The target is the ferredoxin subunit of a non-heme iron oxygenase from Acidobacteriota, possibly one domain of a longer protein. Such subunits pass electrons to their partner oxygenase. The binder is an antibody Fv, with heavy chain HC and light chain LC.

Target sequence: MGRLIKVANKSDLESGNGLCIEVDGRAIAVFNVNGEYFALDNTCIHRGGPLGEGFVDTVNCTVQCPWHGWIYSLQTGEATFNPGSKVEKFAVLVEGEDIKVEFD

Starting binder, the first incumbent: VH: QVQLQESGAEVMKPGASVKISCKATGYTFTSHNMEWMKQRPGGGLEYIGEIVIFLNKGYYNEKFKGKATFTADTSSNTAYMQLSSLTSEDSAVYYCARDDPPIDYWGQGTTLTVSS VL: DIELTQSPATLSVTPGDSVSLSCRASQSVVSRLHWYQQKSHEPPRLLIKYASESVSGIPSRFSGSGSGTDFTLSINSVETEDFGMYFCGQTGGKVVTFGGGTKLEIK

Backbone model:
């Protein structure tokens, strides 16, 4: 049983964009890829760069960290070229205009 | 087992350029960044920068921009650092190291001596 | 750049002693602080990652603690092979930096 926490309105997050929000002292990145929503830990494994500020590839469903270019699957949180490196992925639920993230 | 083998010691004159190699074995070369460090006599470690192998793109400590250039050859699993316009301040031991993260395995070091 | 200050510069001990080495960061690195050992004429070796995480192949007498700006490497019952230099390094910023090192030497 997880907790659902509202993180944004749909109007706040256009396709091809991400945002970063803080939930329970954790930085969470939330992304919109063509109307489908994803949430990852915001902190790049490499040097801690902010994934929510990264470049979103809507074709491959990835985000590239803005600091040193590490690329993560939005679907799994795995680094594309180093799958042993992974950020935590969170479930996303959309209720009306509300984007919510599930926490345990 | 992870192993990084650097090229041998170099003695160079001021104004020259040198290219240090770092051959990687025991892991997938493109799955890890390669880091470069400088250690002067007296023991201090200084970060030069890194190459993100799968992007073939170098990222440099500002202090070393224009001094160091990183390249890699994925066909031979070898990373390179070129140091240009050498001065006596460039005399040091230079290390390559793998970034797991964090930096975990280091090459044996390449001693560079720049003297006239 | 985040500056790392290690203390003491030199620590003289007898084998069997337990010791603590300090590393202080000029700003928070959260837990992105790592410890390295360097023996004479050798490259550094990773001992502890992310402040307190163990590294495979490293003796359990090495442990790390701290977060934010203040970090400690502890060596429980120093052995003769432990003498050498110890460096902290941080990956909490865009640029990696290292401390000046602590020399662990026989008394």
């Amino acid at each position: 049983m997880g907790r659902l926490i509202k993180v944004a309105n749909k109007s706040d997050l256009e396709s091809g964009n991400g945002l970063c929000i803080e939930v329970d002292g954790r930085a969470i990145a939330v992304f919109n890829v063509n109307g489908e929503y994803f949430a990852l830990d915001n902190t790049c494994i490499h040097r801690g760069g902010p994934l929510g500020e990264g470049f979103v590839d809507t074709v491959n469903c990835t985000v590239q960290c803005p600091w040193h270019g590490w690329i993560y699957s939005l679907q799994t949180g795995e680094a594309t070229f180093n799958p042993g490196s992974k950020v935590e992925k969170f479930a996303v639920l959309v209720e009306g205009e509300d984007i919510k993230v599930e926490f345990d | 087992q992870v192993q990084l083998q650097e090229s041998g010691a170099e003695v160079m004159k001021p104004g020259a350029s040198v290219k240090i190699s770092c051959k990687a074995t025991g892991y997938t070369f493109t799955s890890h960044n390669m880091e470069w460090m400088k250690q002067r006599p007296g023991g201090g470690l200084e970060y030069i920068g890194e190459i993100v192998i799968f992007l073939n793109k170098g990222y440099y400590n500002e202090k070393f921009k224009g001094k160091a250039t990183f390249t890699a050859d994925t066909s031979s699993n070898t990373a390179y650092m070129q140091l240009s316009s050498l001065t006596s301040e460039d005399s040091a031991v230079y290390y390559c190291a793998r970034d797991d993260p964090p930096i975990d395995y280091w090459g044996q070091g390449t001693t560079l001596t720049v003297s006239s | 750049d985040i500056e790392l200050t290690q203390s003491p510069a030199t620590l003289s001990v007898t084998p069997g002693d337990s010791v603590s080495l300090s590393c202080r960061a000029s700003q928070s690195v959260v837990s992105r602080l790592h410890w390295y050992q360097q023996k004479s004429h050798e490259p550094p070796r990773l001992l502890i990652k992310y402040a307190s995480e163990s590294v495979s192949g490293i003796p359990s007498r090495f442990s790390g603690s701290g977060s934010g700006t203040d970090f400690t490497l502890s060596i429980n019952s120093v052995e003769t092979e432990d003498f050498g230099m110890y460096f902290c390094g941080q990956t909490g910023g865009k640029v990696v930096t290292f401390g000046g090192g602590t020399k662990l030497e026989i008394k």

Residues are numbered sequentially along each chain. The structures are computed models, and every stated effect on binding comes from a calculated interface score, not from an experiment.

The site joins three target loops, T43 to G48, W67-H68 and T80 to S85, with strand residues Q64 and G69 to I71. It offers one strong positive charge, R47, beside aromatic surface at W67, W70 and F81. In the starting model, HC E35, E50 and D99 form salt bridges with R47, HC F54 covers F81, and HC Y59 lies against H68. LC R32 hydrogen-bonds to the backbone of C44, I45 and H46.

### Candidate 1: HC N33R/D99Y

What does HC N33R/D99Y do to binding?

Prediction: It weakens binding, by a large margin. The incumbent's N33 (CDR-H1) hydrogen-bonds to target H46 and touches W70, while D99 (CDR-H3) pairs with R47. With both mutations, the model finds no dependable placement for the antibody. A likely reason is charge: one mutation adds a positive group near R47 and the other removes a negative one. The incumbent stays.

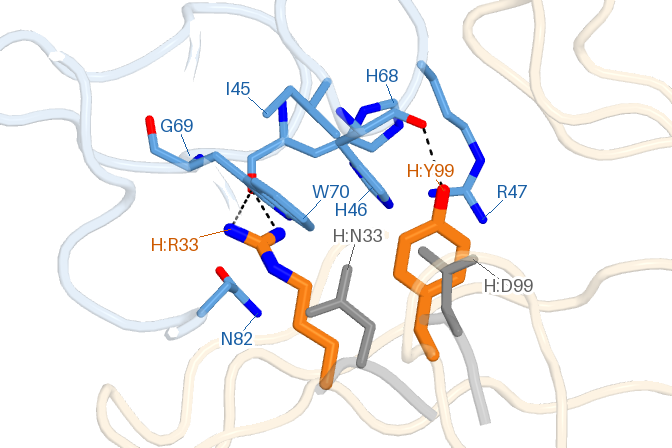
HC N33R/D99Y near target H46, R47 and W70, with the old side chains gray, the new ones orange and the target blue. In every panel, a dashed line is a polar contact in that particular model; the text counts only contacts that most of the models share.

### Candidate 2: HC S31N with LC T91S

Any binding benefit from HC S31N with LC T91S?

Prediction: Yes, a predicted benefit. S31 (CDR-H1) hydrogen-bonds to the backbone of F81, and its own backbone bonds to N82. N31 keeps the N82 bond and swaps the other for contact with P83. In CDR-L3, T91 lies against R47, whereas S91 makes only light contact there. HC V52 also gains contact with F81, and HC Y47 a hydrogen bond to R47. The larger N31 side chain may help at P83, but the pair is untested separately. Both mutations carry forward in the new incumbent.

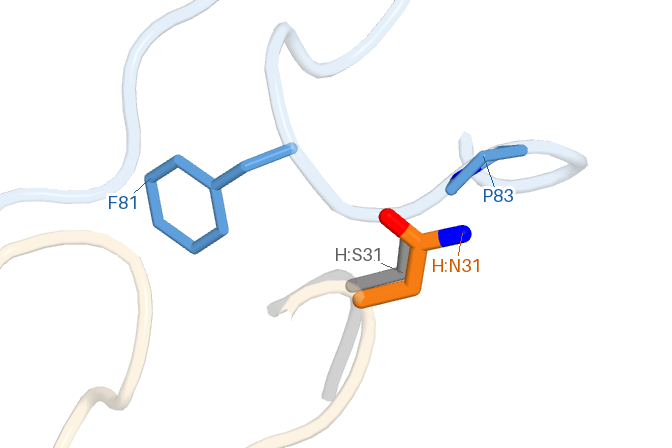
HC S31N beside target F81 and P83.

### Candidate 3: HC T30R/F54W with LC V96S

A colleague asks us to check: is the HC T30R/F54W, LC V96S version a better binder than the incumbent?

Prediction: No, they're on par. R30 (CDR-H1) touches F81 as lightly as T30 did. W54 (CDR-H2) still covers F81 and reaches T80. In CDR-L3, V96 gives up its packing against R47, and S96 hydrogen-bonds to it instead. Tryptophan probably suits position 54 because it keeps an aromatic face on F81. The incumbent stays.

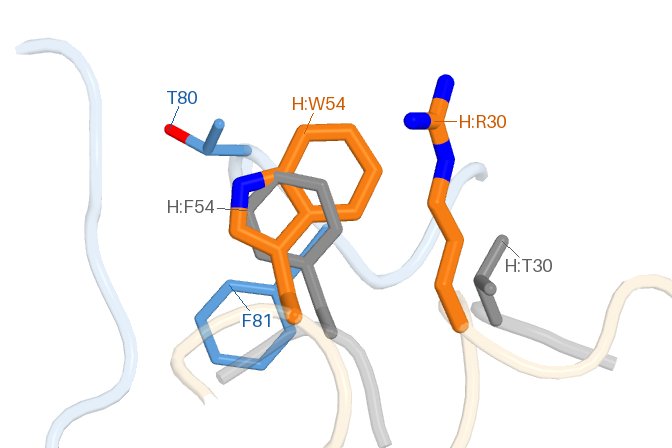
HC T30R/F54W near target T80 and F81.

### Candidate 4: HC N33Y with LC K94Y/V96E

Is the effect of HC N33Y with LC K94Y/V96E on affinity positive, negative, or null?

Prediction: Negative, and large. On paper the contacts look richer. Y33 packs against H46 and W70 and hydrogen-bonds to W70, Y94 keeps its place by W67 and H68, and E96 adds a salt bridge with R47. Yet HC N31 loses its backbone bond to N82, and V52 loses F81. Those losses may contribute, but the contacts don't account for so large a drop. The incumbent stays.

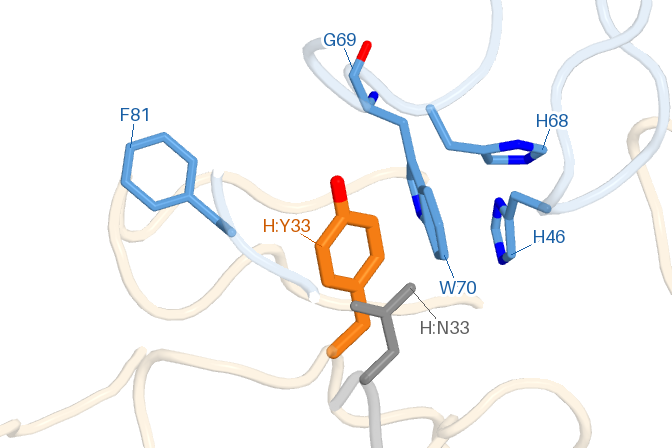
HC N33Y near target H46, W70 and F81.

### Candidate 5: HC F54L/Y59R

What does HC F54L/Y59R do to binding?

Prediction: It weakens binding, by a large margin. Both residues are in CDR-H2. F54 covers F81, while Y59 lies against H68 and hydrogen-bonds to its backbone. The mutant pair leaves the model without a trustworthy pose, so no new contacts can be read. Both mutations remove an aromatic ring from the interface, a plausible cause that the pair cannot divide between them. The incumbent stays.

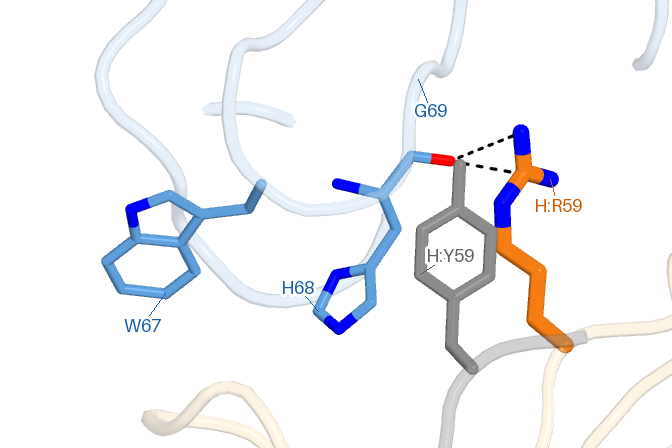
HC Y59R near target W67, H68 and G69.

### Candidate 6: HC L55I with LC S91Y

Any binding benefit from HC L55I with LC S91Y?

Prediction: None. It's a liability. L55 (CDR-H2) packs against G69 and F81; I55 makes only slight contact with Q64, G69 and I71. In CDR-L3, Y91 gains packing against R47. Elsewhere, HC Y59 and LC R32 each lose a hydrogen bond to the target backbone, at H68 and H46. The differently branched isoleucine may fit this spot less well, though S91Y could share the blame. The incumbent stays.

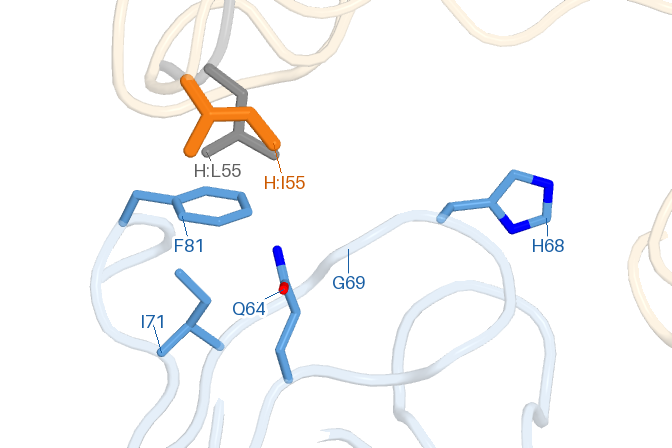
HC L55I near target Q64, G69, I71 and F81.

### Candidate 7: HC V52W/Y59S with LC G93I

Is the HC V52W/Y59S, LC G93I version a better binder than the incumbent?

Prediction: No, it's a poorer binder. W52 (CDR-H2) spreads over G69, W70 and F81, where V52 met only F81. S59, however, has just a glancing contact with H68 and loses the tyrosine's hydrogen bond. I93 (CDR-L3) changes little at R47 and W67. HC L55 also loses G69, and D100 its backbone bond to N82. Serine is probably too small to replace the Y59 ring, and W52's extra packing does not make up the difference. The incumbent stays.

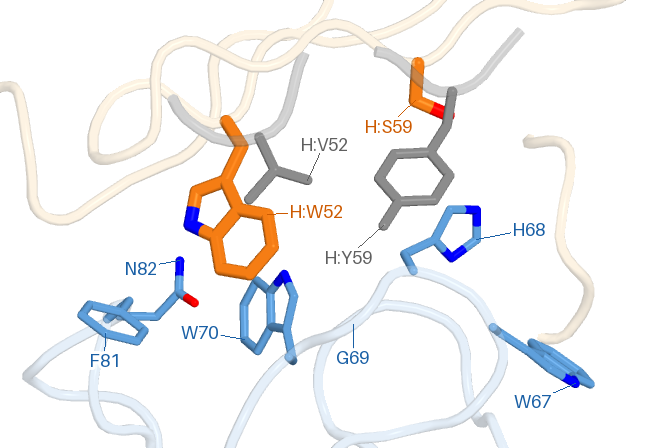
HC V52W/Y59S near target H68, W70 and F81.

### Candidate 8: HC E50H/F54I with LC S91D

Is the effect of HC E50H/F54I with LC S91D on affinity positive, negative, or null?

Prediction: Negative, and large. E50 (CDR-H2) hydrogen-bonds to H46 and forms a salt bridge with R47, F54 covers F81, and S91 (CDR-L3) sits lightly by H46 and R47. After the three mutations the modelled pose is no longer reliable. Losing E50's negative charge opposite R47 is a reasonable suspect, as is losing the F54 ring. The incumbent stays.

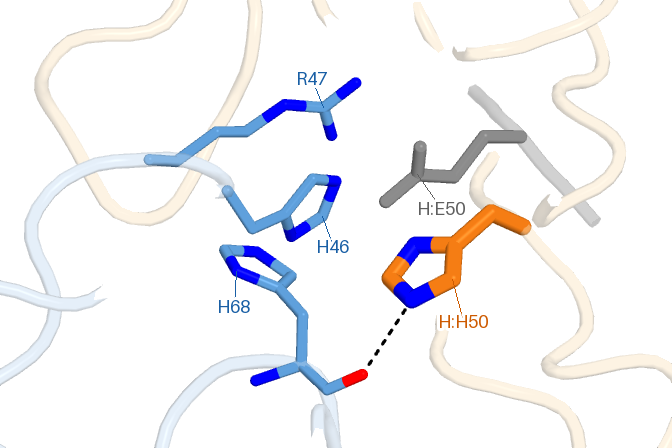
HC E50H near target H46, R47 and H68.

### Candidate 9: HC P101R with LC R32Y

What does HC P101R with LC R32Y do to binding?

Prediction: It weakens binding. LC R32 (CDR-L1) hydrogen-bonds to the backbone of C44, I45 and H46 and lies along R47. Y32 keeps none of this and only brushes T43. In CDR-H3, P101 leaves W70, and R101 packs against I45 instead. The lost hydrogen bonds probably matter, but P101R changes the interface too. The incumbent stays.

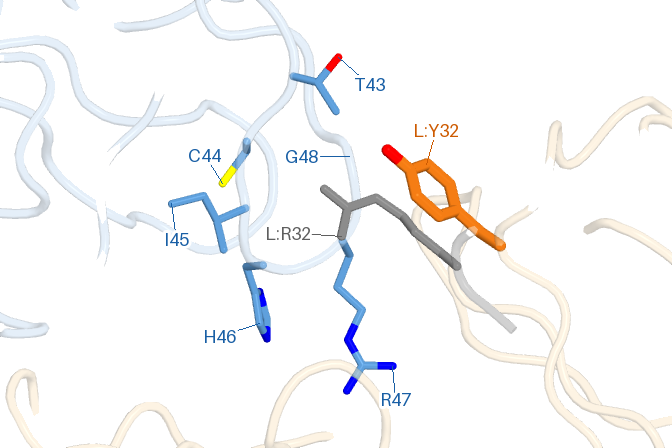
LC R32Y along the target loop from T43 to G48.

### Candidate 10: LC R32L/G92F

Any binding benefit from LC R32L/G92F?

Prediction: None. It's a serious liability. L32 still packs against R47 but drops all three backbone hydrogen bonds, since a leucine side chain cannot form them. F92 (CDR-L3) moves onto G48. That those bonds matter is an inference, and F92 may add its own harm. The incumbent stays.

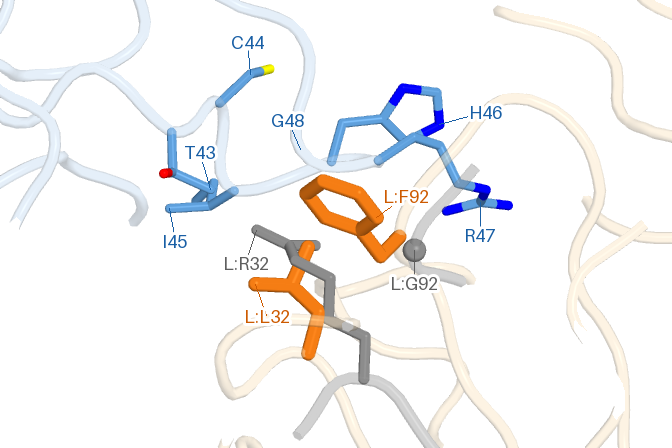
LC R32L/G92F near target C44, I45, H46 and G48.

### Candidate 11: HC Y59I/D99S

Is the HC Y59I/D99S version a better binder than the incumbent?

Prediction: No, it's a much poorer binder. Y59 contacts H68 through both packing and a hydrogen bond, and D99 holds a salt bridge with R47. With I59 and S99, the model cannot place the antibody with any certainty. Isoleucine has no ring or hydroxyl, and serine has no charge, so both anchors are probably weakened. The incumbent stays.

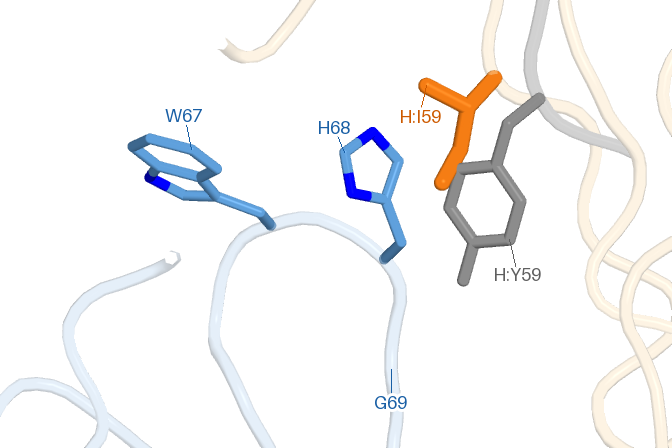
HC Y59I near target W67, H68 and G69.

### Candidate 12: HC N33S/E35Q with LC V96Y

Is the effect of HC N33S/E35Q with LC V96Y on affinity positive, negative, or null?

Prediction: Null. S33 loses the hydrogen bond to H46, but HC D99 gains one there. Q35 (CDR-H1) replaces E35's salt bridge with a hydrogen bond to R47, and Y96 packs against R47 as V96 did. R47 still faces E50 and D99, which may be why one lost charge is tolerated. The incumbent stays.

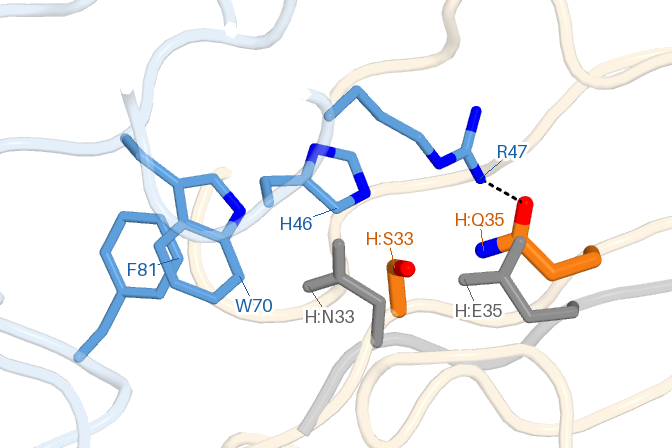
HC N33S/E35Q near target H46, R47 and W70.

### Candidate 13: HC N33D/M34I with LC G92D

What does HC N33D/M34I with LC G92D do to binding?

Prediction: It strengthens binding. N33 hydrogen-bonds to H46; D33 hydrogen-bonds to W70 instead and packs against it. HC D99 now bonds to H46, and the LC G93 backbone pairs with that of R47. Position 34 has no steady target contact before or after, and D92 touches R47 as lightly as G92 did. D33's negative charge may also suit a site containing R47, but the three mutations are not separated. All three carry forward in the new incumbent.

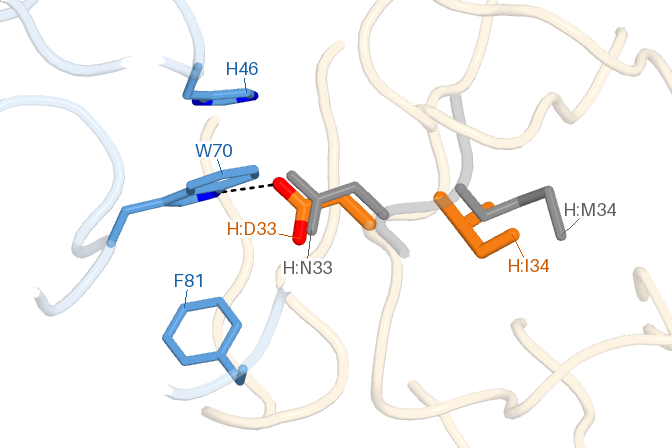
HC N33D/M34I near target H46, W70 and F81.

### Candidate 14: HC E50K/L55Y with LC S91L

Any binding benefit from HC E50K/L55Y with LC S91L?

Prediction: None. It's a severe liability. E50 bonds to H46 and R47 and packs against H68, L55 covers G69 and F81, and S91 has only light contacts. The mutant's pose is too uncertain to interpret. K50 would put positive charge where the incumbent pairs negative with positive, a likely source of repulsion. The incumbent stays.

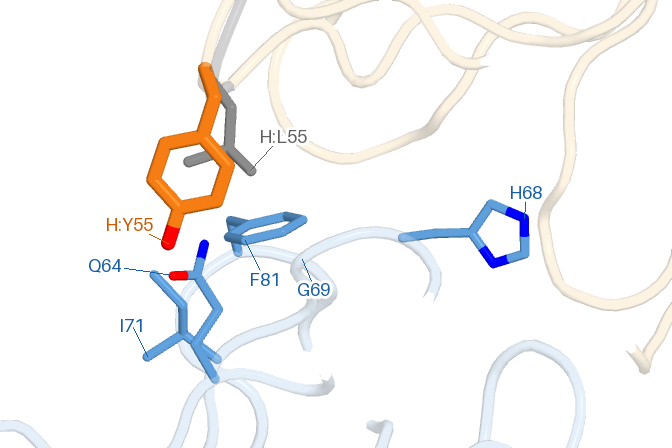
HC L55Y, laid onto the earlier design's pose, near target G69, I71 and F81.

### Candidate 15: HC Y59W with LC S91Y

Is the HC Y59W, LC S91Y version a better binder than the incumbent?

Prediction: No, it's a much poorer binder. W59 still packs against W67 and H68 but loses the hydrogen bond to the H68 backbone. Y91 gains packing against R47, while LC R32 loses its bond to the C44 backbone. The lost hydrogen bonds may contribute, though they hardly explain the size of the drop. The incumbent stays.

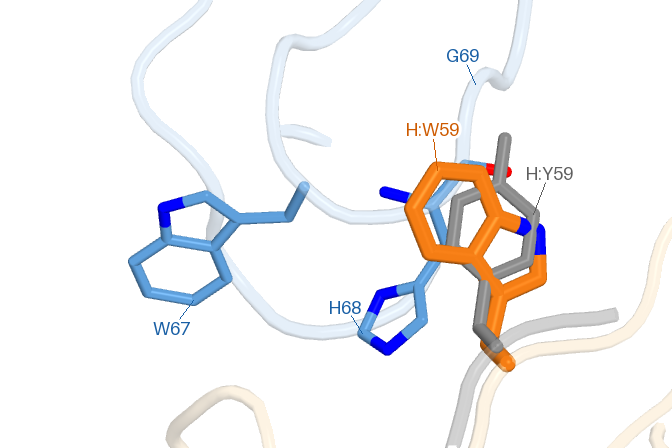
HC Y59W near target W67, H68 and G69.

### Candidate 16: HC H32Y/D104E

Is the effect of HC H32Y/D104E on affinity positive, negative, or null?

Prediction: Positive. H32 (CDR-H1) has only a light contact with N82; Y32 packs against both N82 and P83. D104 (CDR-H3) has no steady target contact, and neither does E104. HC F54 also reaches T80, and D99 regains its salt bridge with R47. Tyrosine's larger aromatic surface is the likelier source of the gain, though E104 was not tested alone. Both mutations carry forward in the new incumbent.

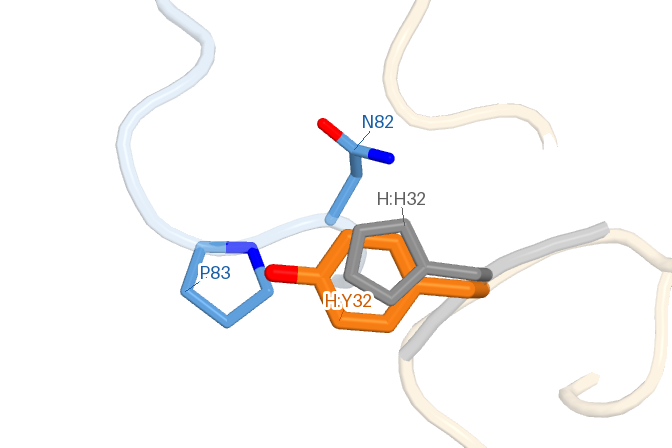
HC H32Y near target N82 and P83.

### Candidate 17: HC N31W/V52H

What does HC N31W/V52H do to binding?

Prediction: It weakens binding. W31 packs against N82 and P83 and hydrogen-bonds to the F81 backbone, and H52 touches W70 as well as F81. But Y32 loses both N82 and P83, and F54 loses T80. The bulky tryptophan may simply take over surface that Y32 was using. The incumbent stays.

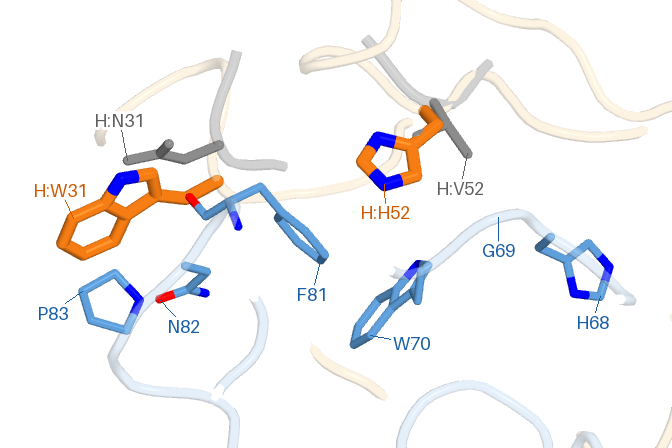
HC N31W/V52H near target W70, F81, N82 and P83.

### What this target wants from a binder

The final design is the incumbent set by candidate 16. It carries HC S31N, H32Y, N33D, M34I and D104E with LC T91S and G92D, and is predicted to bind far better than the start.

Final binder: VH: QVQLQESGAEVMKPGASVKISCKATGYTFTNYDIEWMKQRPGGGLEYIGEIVIFLNKGYYNEKFKGKATFTADTSSNTAYMQLSSLTSEDSAVYYCARDDPPIEYWGQGTTLTVSS VL: DIELTQSPATLSVTPGDSVSLSCRASQSVVSRLHWYQQKSHEPPRLLIKYASESVSGIPSRFSGSGSGTDFTLSINSVETEDFGMYFCGQSDGKVVTFGGGTKLEIK

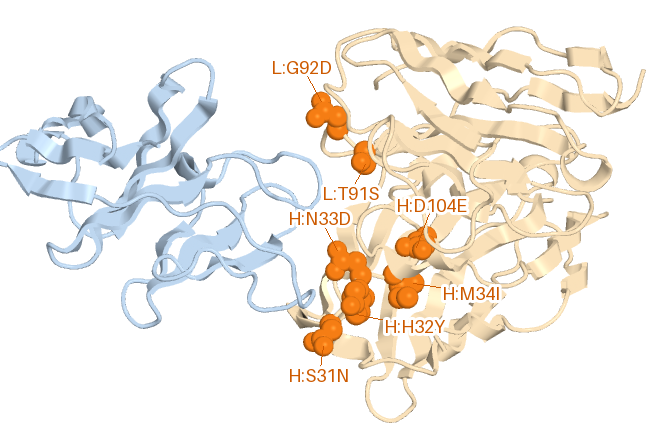
The whole final complex, with the target pale blue, the binder pale orange and the changed side chains as orange spheres.

The predictions favor negative charge around target R47. HC E50 and D99 are best left alone: every candidate that changed either fell far behind, always with other mutations present. E35 is more forgiving, since glutamine was tolerated.

HC 59 favors tyrosine, which both packs against H68 and hydrogen-bonds to its backbone. Arginine, serine, isoleucine and tryptophan all came with losses, though never alone. HC 54 favors an aromatic ring over F81: tryptophan held level, while leucine and isoleucine appeared in failing combinations. Leucine at HC 55 and valine at HC 52 also look worth keeping, with the same caution.

In CDR-H1, the predictions favor asparagine at 31, tyrosine at 32 and aspartate at 33, which together engage N82, P83 and W70. Avoid arginine or tyrosine at 33 and tryptophan at 31, though partner mutations blur each case.

On the light chain, keep R32 for its hydrogen bonds to the target backbone. Position 96 is flexible: serine and tyrosine were tolerated, while glutamate appeared only in a poor combination. At 91, small serine is the safer choice, because tyrosine, aspartate and leucine all accompanied losses.

The broader lesson is that added contacts do not guarantee a better prediction. Candidates 4, 7 and 17 all gained some and still fell behind.